Editing an antibody Fv against a DUF6362 domain-containing protein

The target, a DUF6362 domain-containing protein: MSVRAKTDPRLRDMAALDALFLEAAETERKLPPAIRKQKMSSWVEYVKTWESYGWHDFTPSLPKATPEQVTRFELAMDLLNDTDMDADDKRLIWAVAHSAAFNERGPRWSALGRKMRVDHRTVRRKYTDALVRLYYKL

The starting antibody Fv: VH: EVQLVQSGAEVKKPGASVKVSCKASGYTFTFYKLHWVRQAPGQGLEWIGYIKPYRGRTTYRRKFQGRVTMTADTSTSTVYMELSSLRSEDTAVYYCARQSVFYYYLDYWGQGTLVTVSS VL: DVQVTQSPSSLSASVGDRVTITCRSSQSFDEDDIDDYLSWYLHKPGKAPQLLIYEADTLASGVPDRFSGSGSGTDFTLTISSLQPEDFATYYCQQDYSGQWTFGQGTKVEIK

Predicted structure:
Amino acid sequence: MSVRAKTDPRLRDMAALDALFLEAAETERKLPPAIRKQKMSSWVEYVKTWESYGWHDFTPSLPKATPEQVTRFELAMDLLNDTDMDADDKRLIWAVAHSAAFNERGPRWSALGRKMRVDHRTVRRKYTDALVRLYYKL
Amino acid sequence: EVQLVQSGAEVKKPGASVKVSCKASGYTFTFYKLHWVRQAPGQGLEWIGYIKPYRGRTTYRRKFQGRVTMTADTSTSTVYMELSSLRSEDTAVYYCARQSVFYYYLDYWGQGTLVTVSS
Amino acid sequence: DVQVTQSPSSLSASVGDRVTITCRSSQSFDEDDIDDYLSWYLHKPGKAPQLLIYEADTLASGVPDRFSGSGSGTDFTLTISSLQPEDFATYYCQQDYSGQWTFGQGTKVEIK
């Protein structure tokens, strides 16, 4: 756990954590491929799997990530990689963030539910529980 | 505790503008959508739009597009809604309300601000 | 634009009565994304609205279990199993359709 992660007051709220991961997923799509590959090597299979059900079908050209966005992306990755969290929680947080990226309605709960073979309300509850568990590890 | 405290009642003439404030406390302001909903006398609730204070992204009901501007000041945890070119039918109580992060409902509401438009 | 129509517009009832209010959306919610974006609110004069039900059938925290919601697609129902004195108010359904929010016109529940 980085010292920055433990001292950032914005990480003391589940809404802040949700926003951090959403922005991180959006920022990833703006990163040069080499940087993305290095930072996401342990998670590439999960991201590609969730992309396969089509929520990325038509992505317009994106502006480059700002330095501040890259810094927050690295913080988000540090939280997922450095905490002693269940691997399923890490995968779910990242999948939900990517399903919500550039989507005005937010996460695609029904699509995630079909992929996970559970009701969409169960997906949302598991996600909020995962964020609560992360919050208490900070 | 979560609180949304709005500015006081306003009396305006037709054609003027009004700017209503909503000061939030008790939660991390930046990451919650904040909606505006109004109720004209004898009418039901009418959604106006929302702002996400993080980077100031807004969505407005089409009826209000071009007349409404919502802004957020993260240093004071305050959202503003400005409605221009006022008409008598804009007379209403205006509420700000916070959206739940993970769901699609309004969990906390301000006390309301009466805006009266009369000549 | 999605329209949400409530029925009835008003009703008179006594304490202890079972009250049923319906809400109809002009658009179906039966696509792959579940249309659980329907909520019910209670509103009394001089007070802010209060959430009762979200996702069509889930009771909000602190709301008595005499309130229940049901429905799917275009037709939704709020039921009060045994009306109490504090339940005389105006009730609104609300829908989020692709980021655009719409309230029903309201149902006023009055004492008989």

On one side of the site, the target offers small A15, A16 and A19 amid acidic D13, D18 and E23. Elsewhere it presents a loop bearing E104 and R105, and helices bearing W109 and basic R121 and R124. Numbering runs sequentially along each chain. All structures and binding outcomes here are computed predictions, not measurements.

1. What would you expect from heavy-chain Y to R at position 54, with light-chain D to G at 32, D to R at 33 and Y to I at 97? Heavy-chain Y54 hydrogen-bonds to target E23 and R72, light-chain D32 forms a salt bridge with target R114, and the other two only graze the surface. Expect much weaker binding. No reliable pose emerges, but adding positive charge near an arginine-rich site may be the cost.

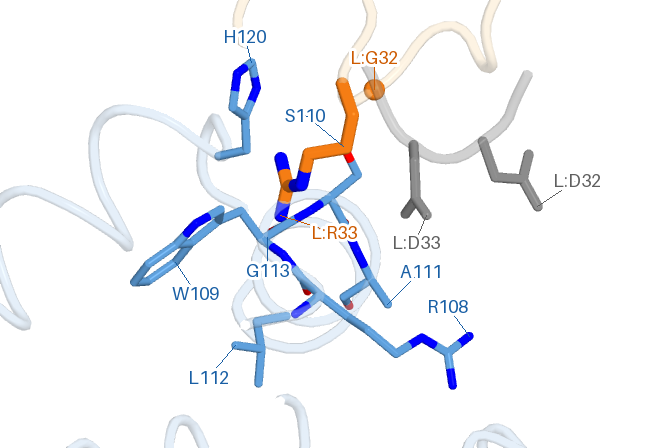
Light-chain D to R at 33 and D to G at 32 are overlaid on the earlier pose near target W109, S110 and A111, with old side chains gray, new ones orange and target residues blue. Dashes in these pictures mark polar contacts in a single prediction; some don't hold up in repeat predictions, and the text doesn't count them.

2. True or false: heavy-chain S to G at position 100, where serine makes no lasting target contact, changes binding very little? False; predicted binding deteriorates sharply. The pose is uncertain and contacts do not explain the loss, though glycine may make the CDR-H3 loop too flexible.

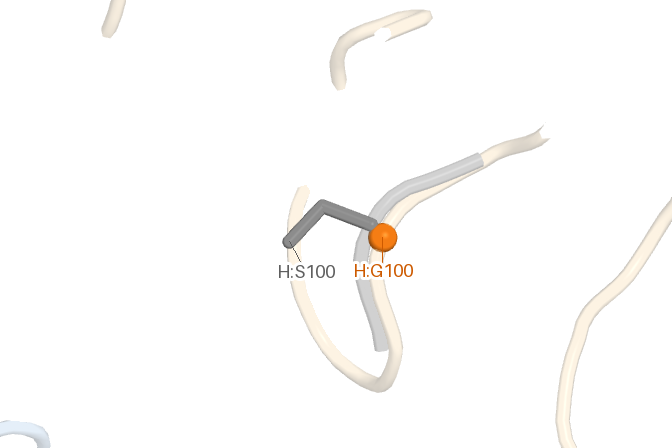
Heavy-chain S to G at 100 is overlaid on the earlier pose, with no target residue near enough to draw.

3. How should a design rank with heavy-chain V to Y at position 101 and light-chain Y to Q at 37, D to Q at 57 and D to W at 96? The valine rests against target A15 and D18, light-chain D57 pairs with target R121, and the others touch target R105. It is predicted to fall far below the start. With no dependable pose, crowding by tyrosine and a lost salt bridge are only suspects.

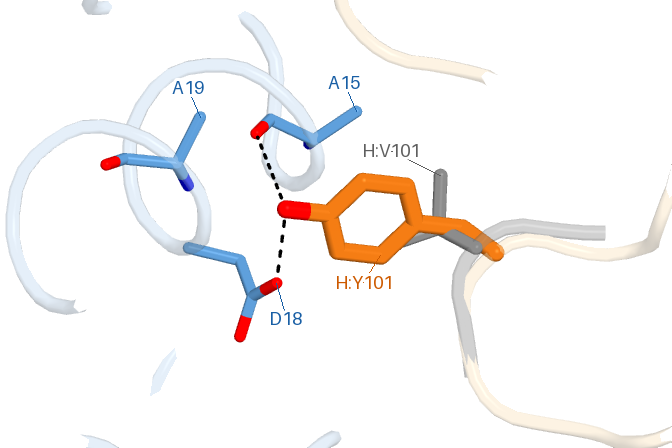
Heavy-chain V to Y at 101 is shown with target A15, D18 and A19.

4. What would you expect from light-chain D to L at position 57 and Y to D at 97? The aspartate forms a salt bridge with target R121, while the tyrosine brushes target R105. Expect weaker binding. The new contacts are uncertain, but leucine cannot pair with arginine's charge, which may account for the decline.

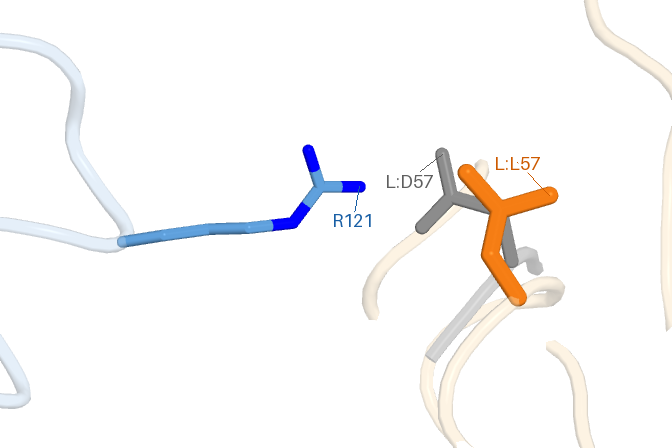
Light-chain D to L at 57 is shown with target R121.

5. True or false: light-chain D to R at position 32 and D to G at 36 change binding very little? The first aspartate pairs with target R114, and the second hydrogen-bonds to target H120. False; modelled binding deteriorates. No trustworthy pose results, although replacing an acid with arginine beside another arginine plausibly turns attraction into repulsion.

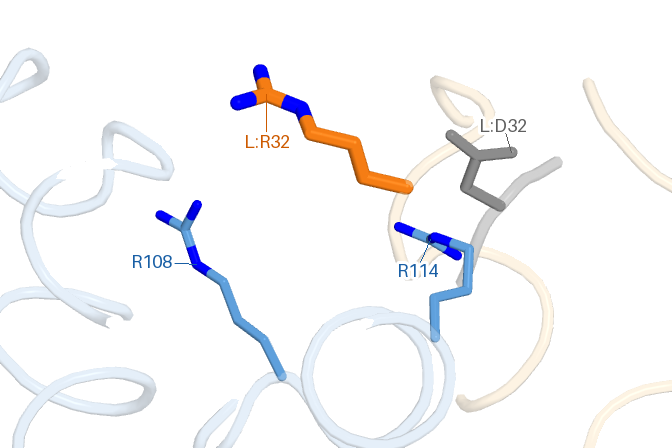
Light-chain D to R at 32 appears beside target R108 and R114.

6. Where should heavy-chain F to I at position 31, R to P at 55 and F to Y at 102, plus light-chain D to E at 33, rank? Heavy-chain F31 covers the target's alanine patch, R55 pairs with target E23, and F102 nestles against target M14, Y127 and L131; light-chain D33 makes only glancing contact. The prediction is far below the start, without a settled pose. Disturbed packing or a proline-constrained loop could be responsible.

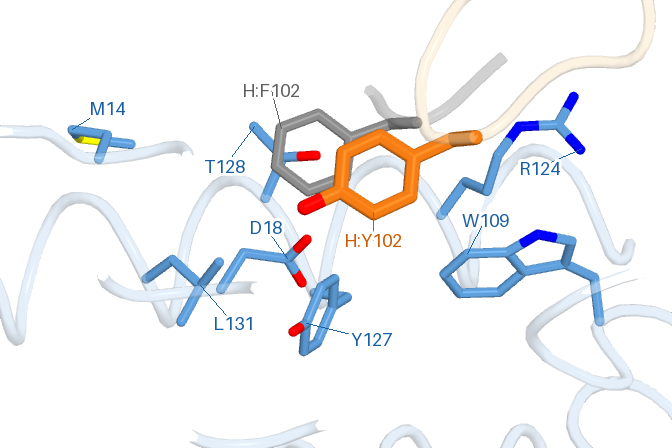
Heavy-chain F to Y at 102 appears among target M14, D18, Y127 and L131.

7. What would you expect from heavy-chain Y to N at position 54 and light-chain Y to W at 37? The first tyrosine hydrogen-bonds to target E23 and R72, and the second lies against target R105. Expect weaker binding, leaving the start as the best design so far. Asparagine may be too short or tryptophan too bulky, but no reliable pose distinguishes these ideas.

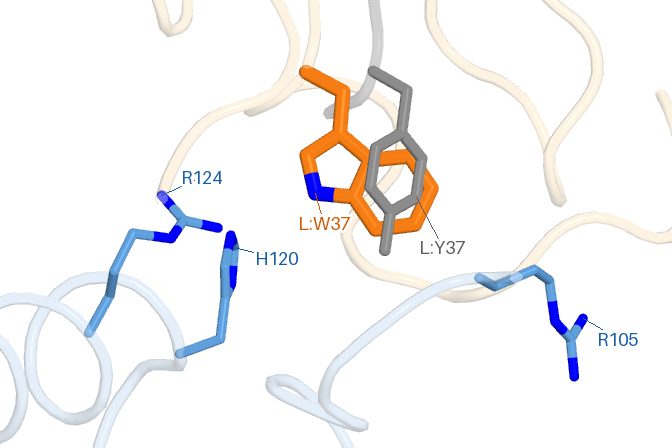
Light-chain Y to W at 37 is shown with target R105, H120 and R124.

8. True or false: heavy-chain T to S at position 28, where threonine touches and hydrogen-bonds to target D13, changes binding very little? False; predicted binding improves greatly, and this becomes the best design so far. Serine keeps the hydrogen bond without the packing. Heavy-chain Y54 now reaches target A19, while heavy-chain R57 loses its salt bridge to target E104. Removing a methyl group may let the loop settle better, though the contacts hardly explain so large a gain.

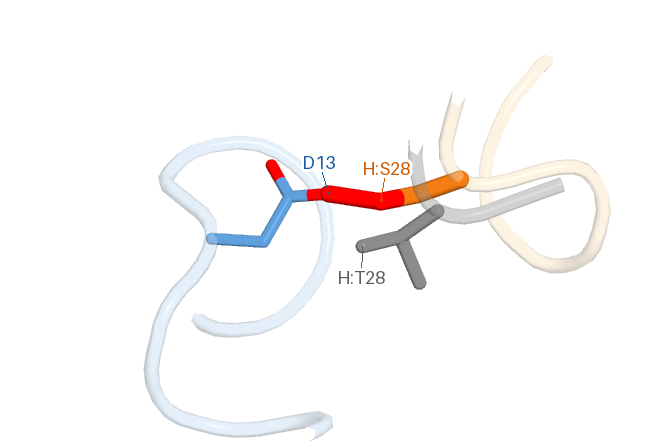
Heavy-chain T to S at 28 appears beside target D13.

9. How should heavy-chain Y to D at position 103 with light-chain D to I at 96 rank? The tyrosine leans on target R124, and the aspartate now just skims target R105. The pair is predicted to rank far below the best design so far. Neither replacement holds a contact, and heavy-chain Y104 loses its grip on target R105. Lost aromatic packing probably outweighs a new salt bridge from heavy-chain R55 to target E26.

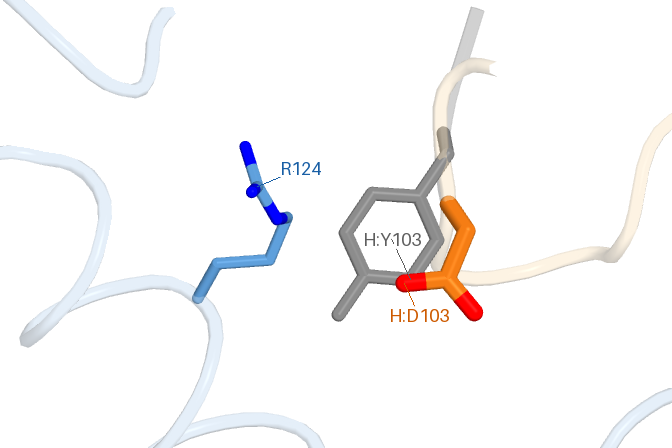
Heavy-chain Y to D at 103 is shown with target R124.

10. What would you expect from heavy-chain Y to R at position 104, whose tyrosine packs against and hydrogen-bonds to target R105 and W109? Expect much weaker binding. Arginine keeps only the bond to the backbone of target R105, the pose shifts, and heavy-chain Y50 and Y54 lose contacts. The ring probably helps seat the antibody in a way that a flexible, positive side chain cannot.

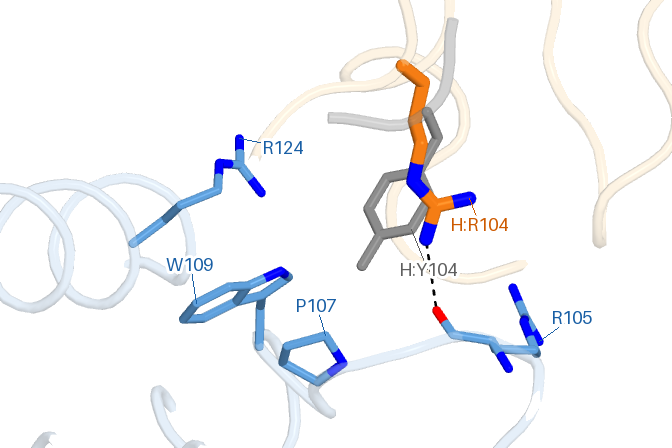
Heavy-chain Y to R at 104 appears among target R105, P107 and W109.

11. True or false: heavy-chain T to I at position 30, F to Y at 31, L to M at 34 and R to H at 55 change binding very little? The phenylalanine covers target R10 and the alanine patch, the arginine pairs with target E23 but lies near target R72, and the others make no lasting contact. False; computed binding improves, and all four edits are carried forward. Heavy-chain Y31 still covers the alanines, the other new residues hold no contact, and light-chain D35 gains bonds to the target backbone at W109 and S110. Relief of arginine repulsion may help, but no edit is isolated.

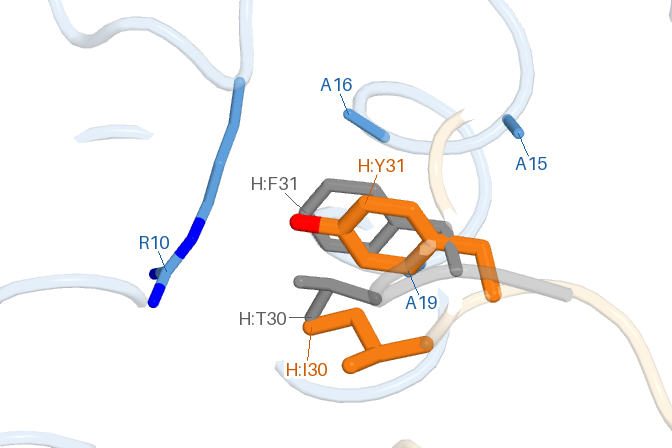
Heavy-chain F to Y at 31 and T to I at 30 are shown with target R10, A15, A16 and A19.

12. Where should heavy-chain K to Y at position 33 rank, given that the lysine now hydrogen-bonds to the backbone of target E104? Far below the best design so far, by prediction. The pose is unresolved, but a bulky ring probably cannot replace a slender, positive side chain beside this acidic residue.

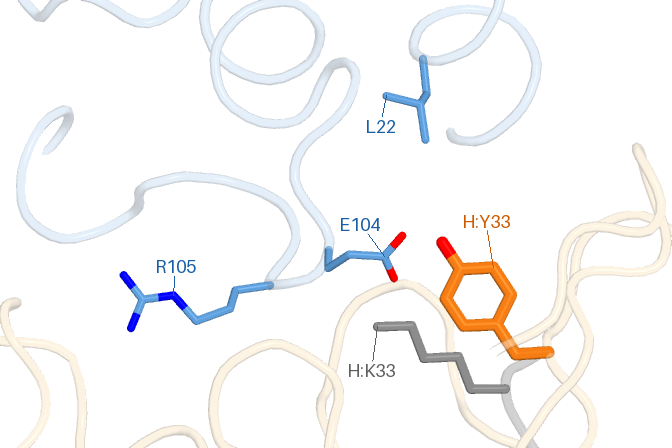
Heavy-chain K to Y at 33 appears near target L22, E104 and R105.

13. What would you expect from heavy-chain Y to D at position 54 and light-chain E to D at 31? The tyrosine touches target A19 and hydrogen-bonds to target E23, while the glutamate has no regular target partner. Expect roughly unchanged binding; neither edit is kept. Neither aspartate engages the target, suggesting that this tyrosine's contacts are dispensable in the present design.

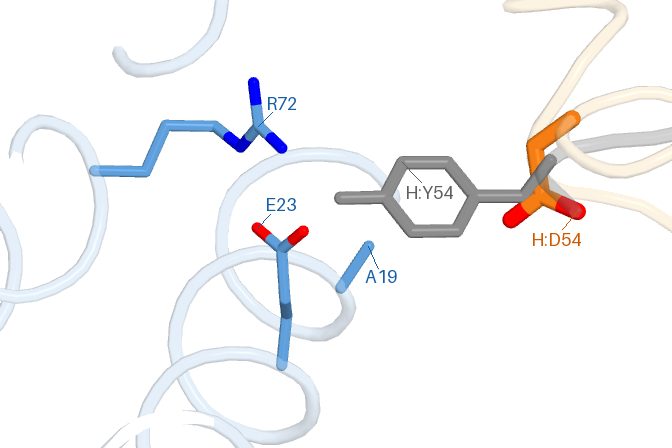
Heavy-chain Y to D at 54 is shown with target A19, E23 and R72.

14. True or false: heavy-chain T to H at position 59, where threonine grazes target E104, changes binding very little? True, as modelled, and threonine stays. Histidine makes no persistent contact, so there seems to be little lost or gained.

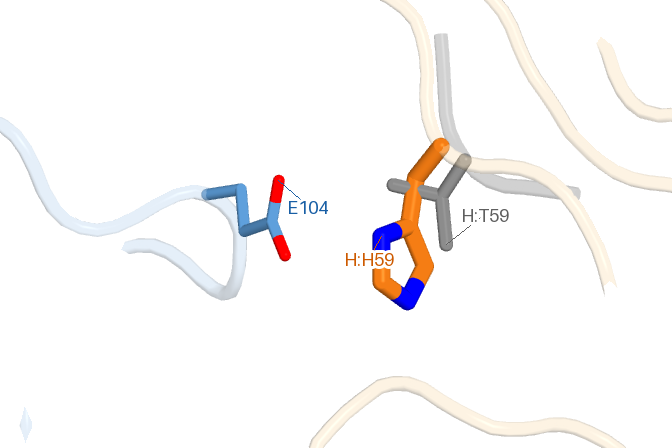
Heavy-chain T to H at 59 appears beside target E104.

15. How should heavy-chain V to I at position 101 and F to H at 102 rank? Valine touches target A15, and phenylalanine sits against target M14, D18, Y127, T128 and L131. The pair is predicted to rank above the best design so far, and both edits are kept. Isoleucine stays on target A15, while histidine hydrogen-bonds to target D18 and packs against it and target P107 and W109. A polar ring may suit that acid better, though isoleucine could share the credit.

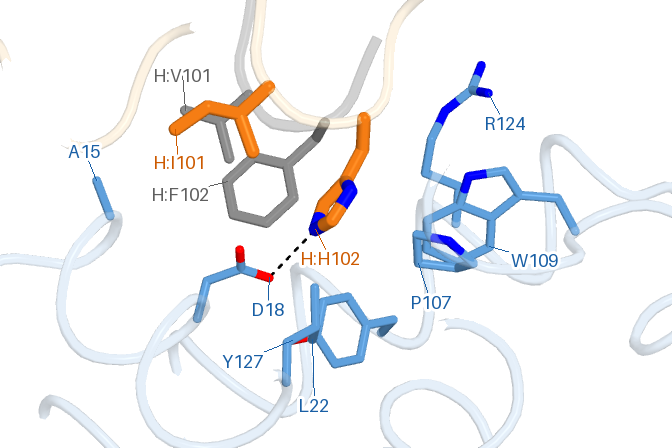
Heavy-chain F to H at 102 and V to I at 101 appear among target A15, D18, P107 and W109.

16. What would you expect from heavy-chain K to N at position 33 and H to F at 102? Lysine bonds to the backbone of target E104, and histidine to target D18. Expect much weaker binding. Asparagine holds no contact, and phenylalanine returns toward target Y127 and L131. Both lost hydrogen bonds may matter, and design 12 also points to a need for the lysine.

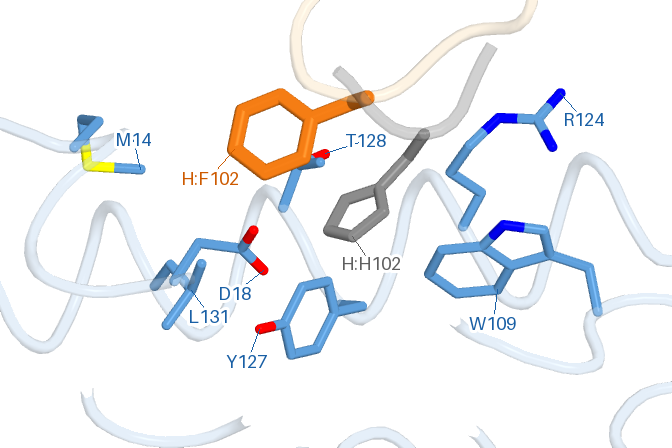
Heavy-chain H to F at 102 is shown with target D18, Y127, T128 and L131.

17. True or false: heavy-chain Y to D at position 103 and L to F at 106, with light-chain G to S at 99 and Q to S at 100, change binding very little? The tyrosine rests on target R124, the glycine skims target E104 and R105, and the others lack lasting contacts. False; predicted binding deteriorates. The new aspartate only brushes target R124, and the other replacements add no firm contact, although light-chain D36 gains a salt bridge to target R121. As in design 9, charge seems a poor substitute for the ring, but accompanying edits cloud both comparisons.

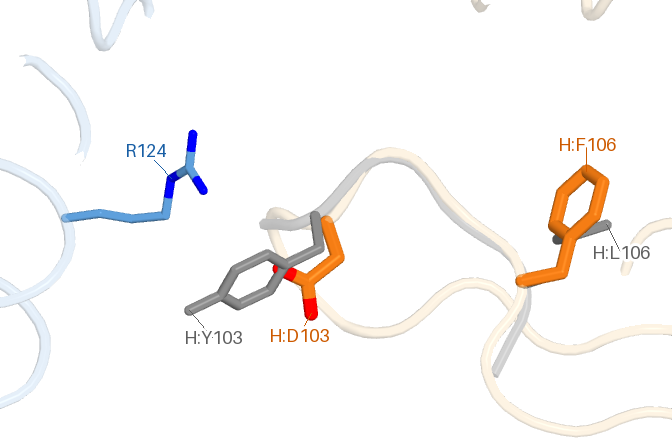
Heavy-chain Y to D at 103 and L to F at 106 are shown with target R124.

The best design overall is design 15, predicted to bind far better than the start, with a confidently modelled interface. It carries heavy-chain S28, I30, Y31, M34, H55, I101 and H102, and an unchanged light chain.

Its sequence: VH: EVQLVQSGAEVKKPGASVKVSCKASGYSFIYYKMHWVRQAPGQGLEWIGYIKPYHGRTTYRRKFQGRVTMTADTSTSTVYMELSSLRSEDTAVYYCARQSIHYYYLDYWGQGTLVTVSS VL: DVQVTQSPSSLSASVGDRVTITCRSSQSFDEDDIDDYLSWYLHKPGKAPQLLIYEADTLASGVPDRFSGSGSGTDFTLTISSLQPEDFATYYCQQDYSGQWTFGQGTKVEIK

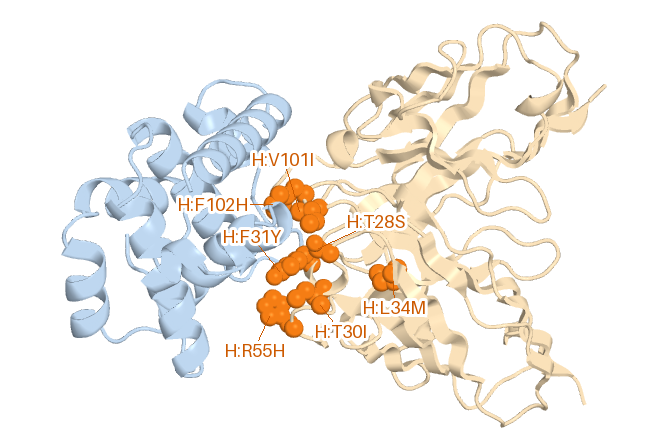
The final complex is shown with the target pale blue, the binder pale orange and side chains that differ from the start as orange spheres.

On the target's acidic side, the predictions favor a small hydroxyl at heavy-chain 28 for target D13, the only gain traced to a single edit. They also favor, as parts of combined edits, an aromatic at heavy-chain 31 and a branched hydrophobe at 101 over the alanine patch, with histidine at 102 facing target D18. Across the rest of the site, they favor lysine at heavy-chain 33 for the backbone of target E104, and tyrosines at heavy-chain 103 and 104 against target R124 and R105. The favored design also keeps light-chain Y37 on target R105 and acidic light-chain E55 and D57 by target R121.

The predictions most clearly disfavor glycine at heavy-chain 100, tyrosine at 33 and arginine at 104. Less directly, they argue against stripping acids from the light chain where it faces the target's arginines.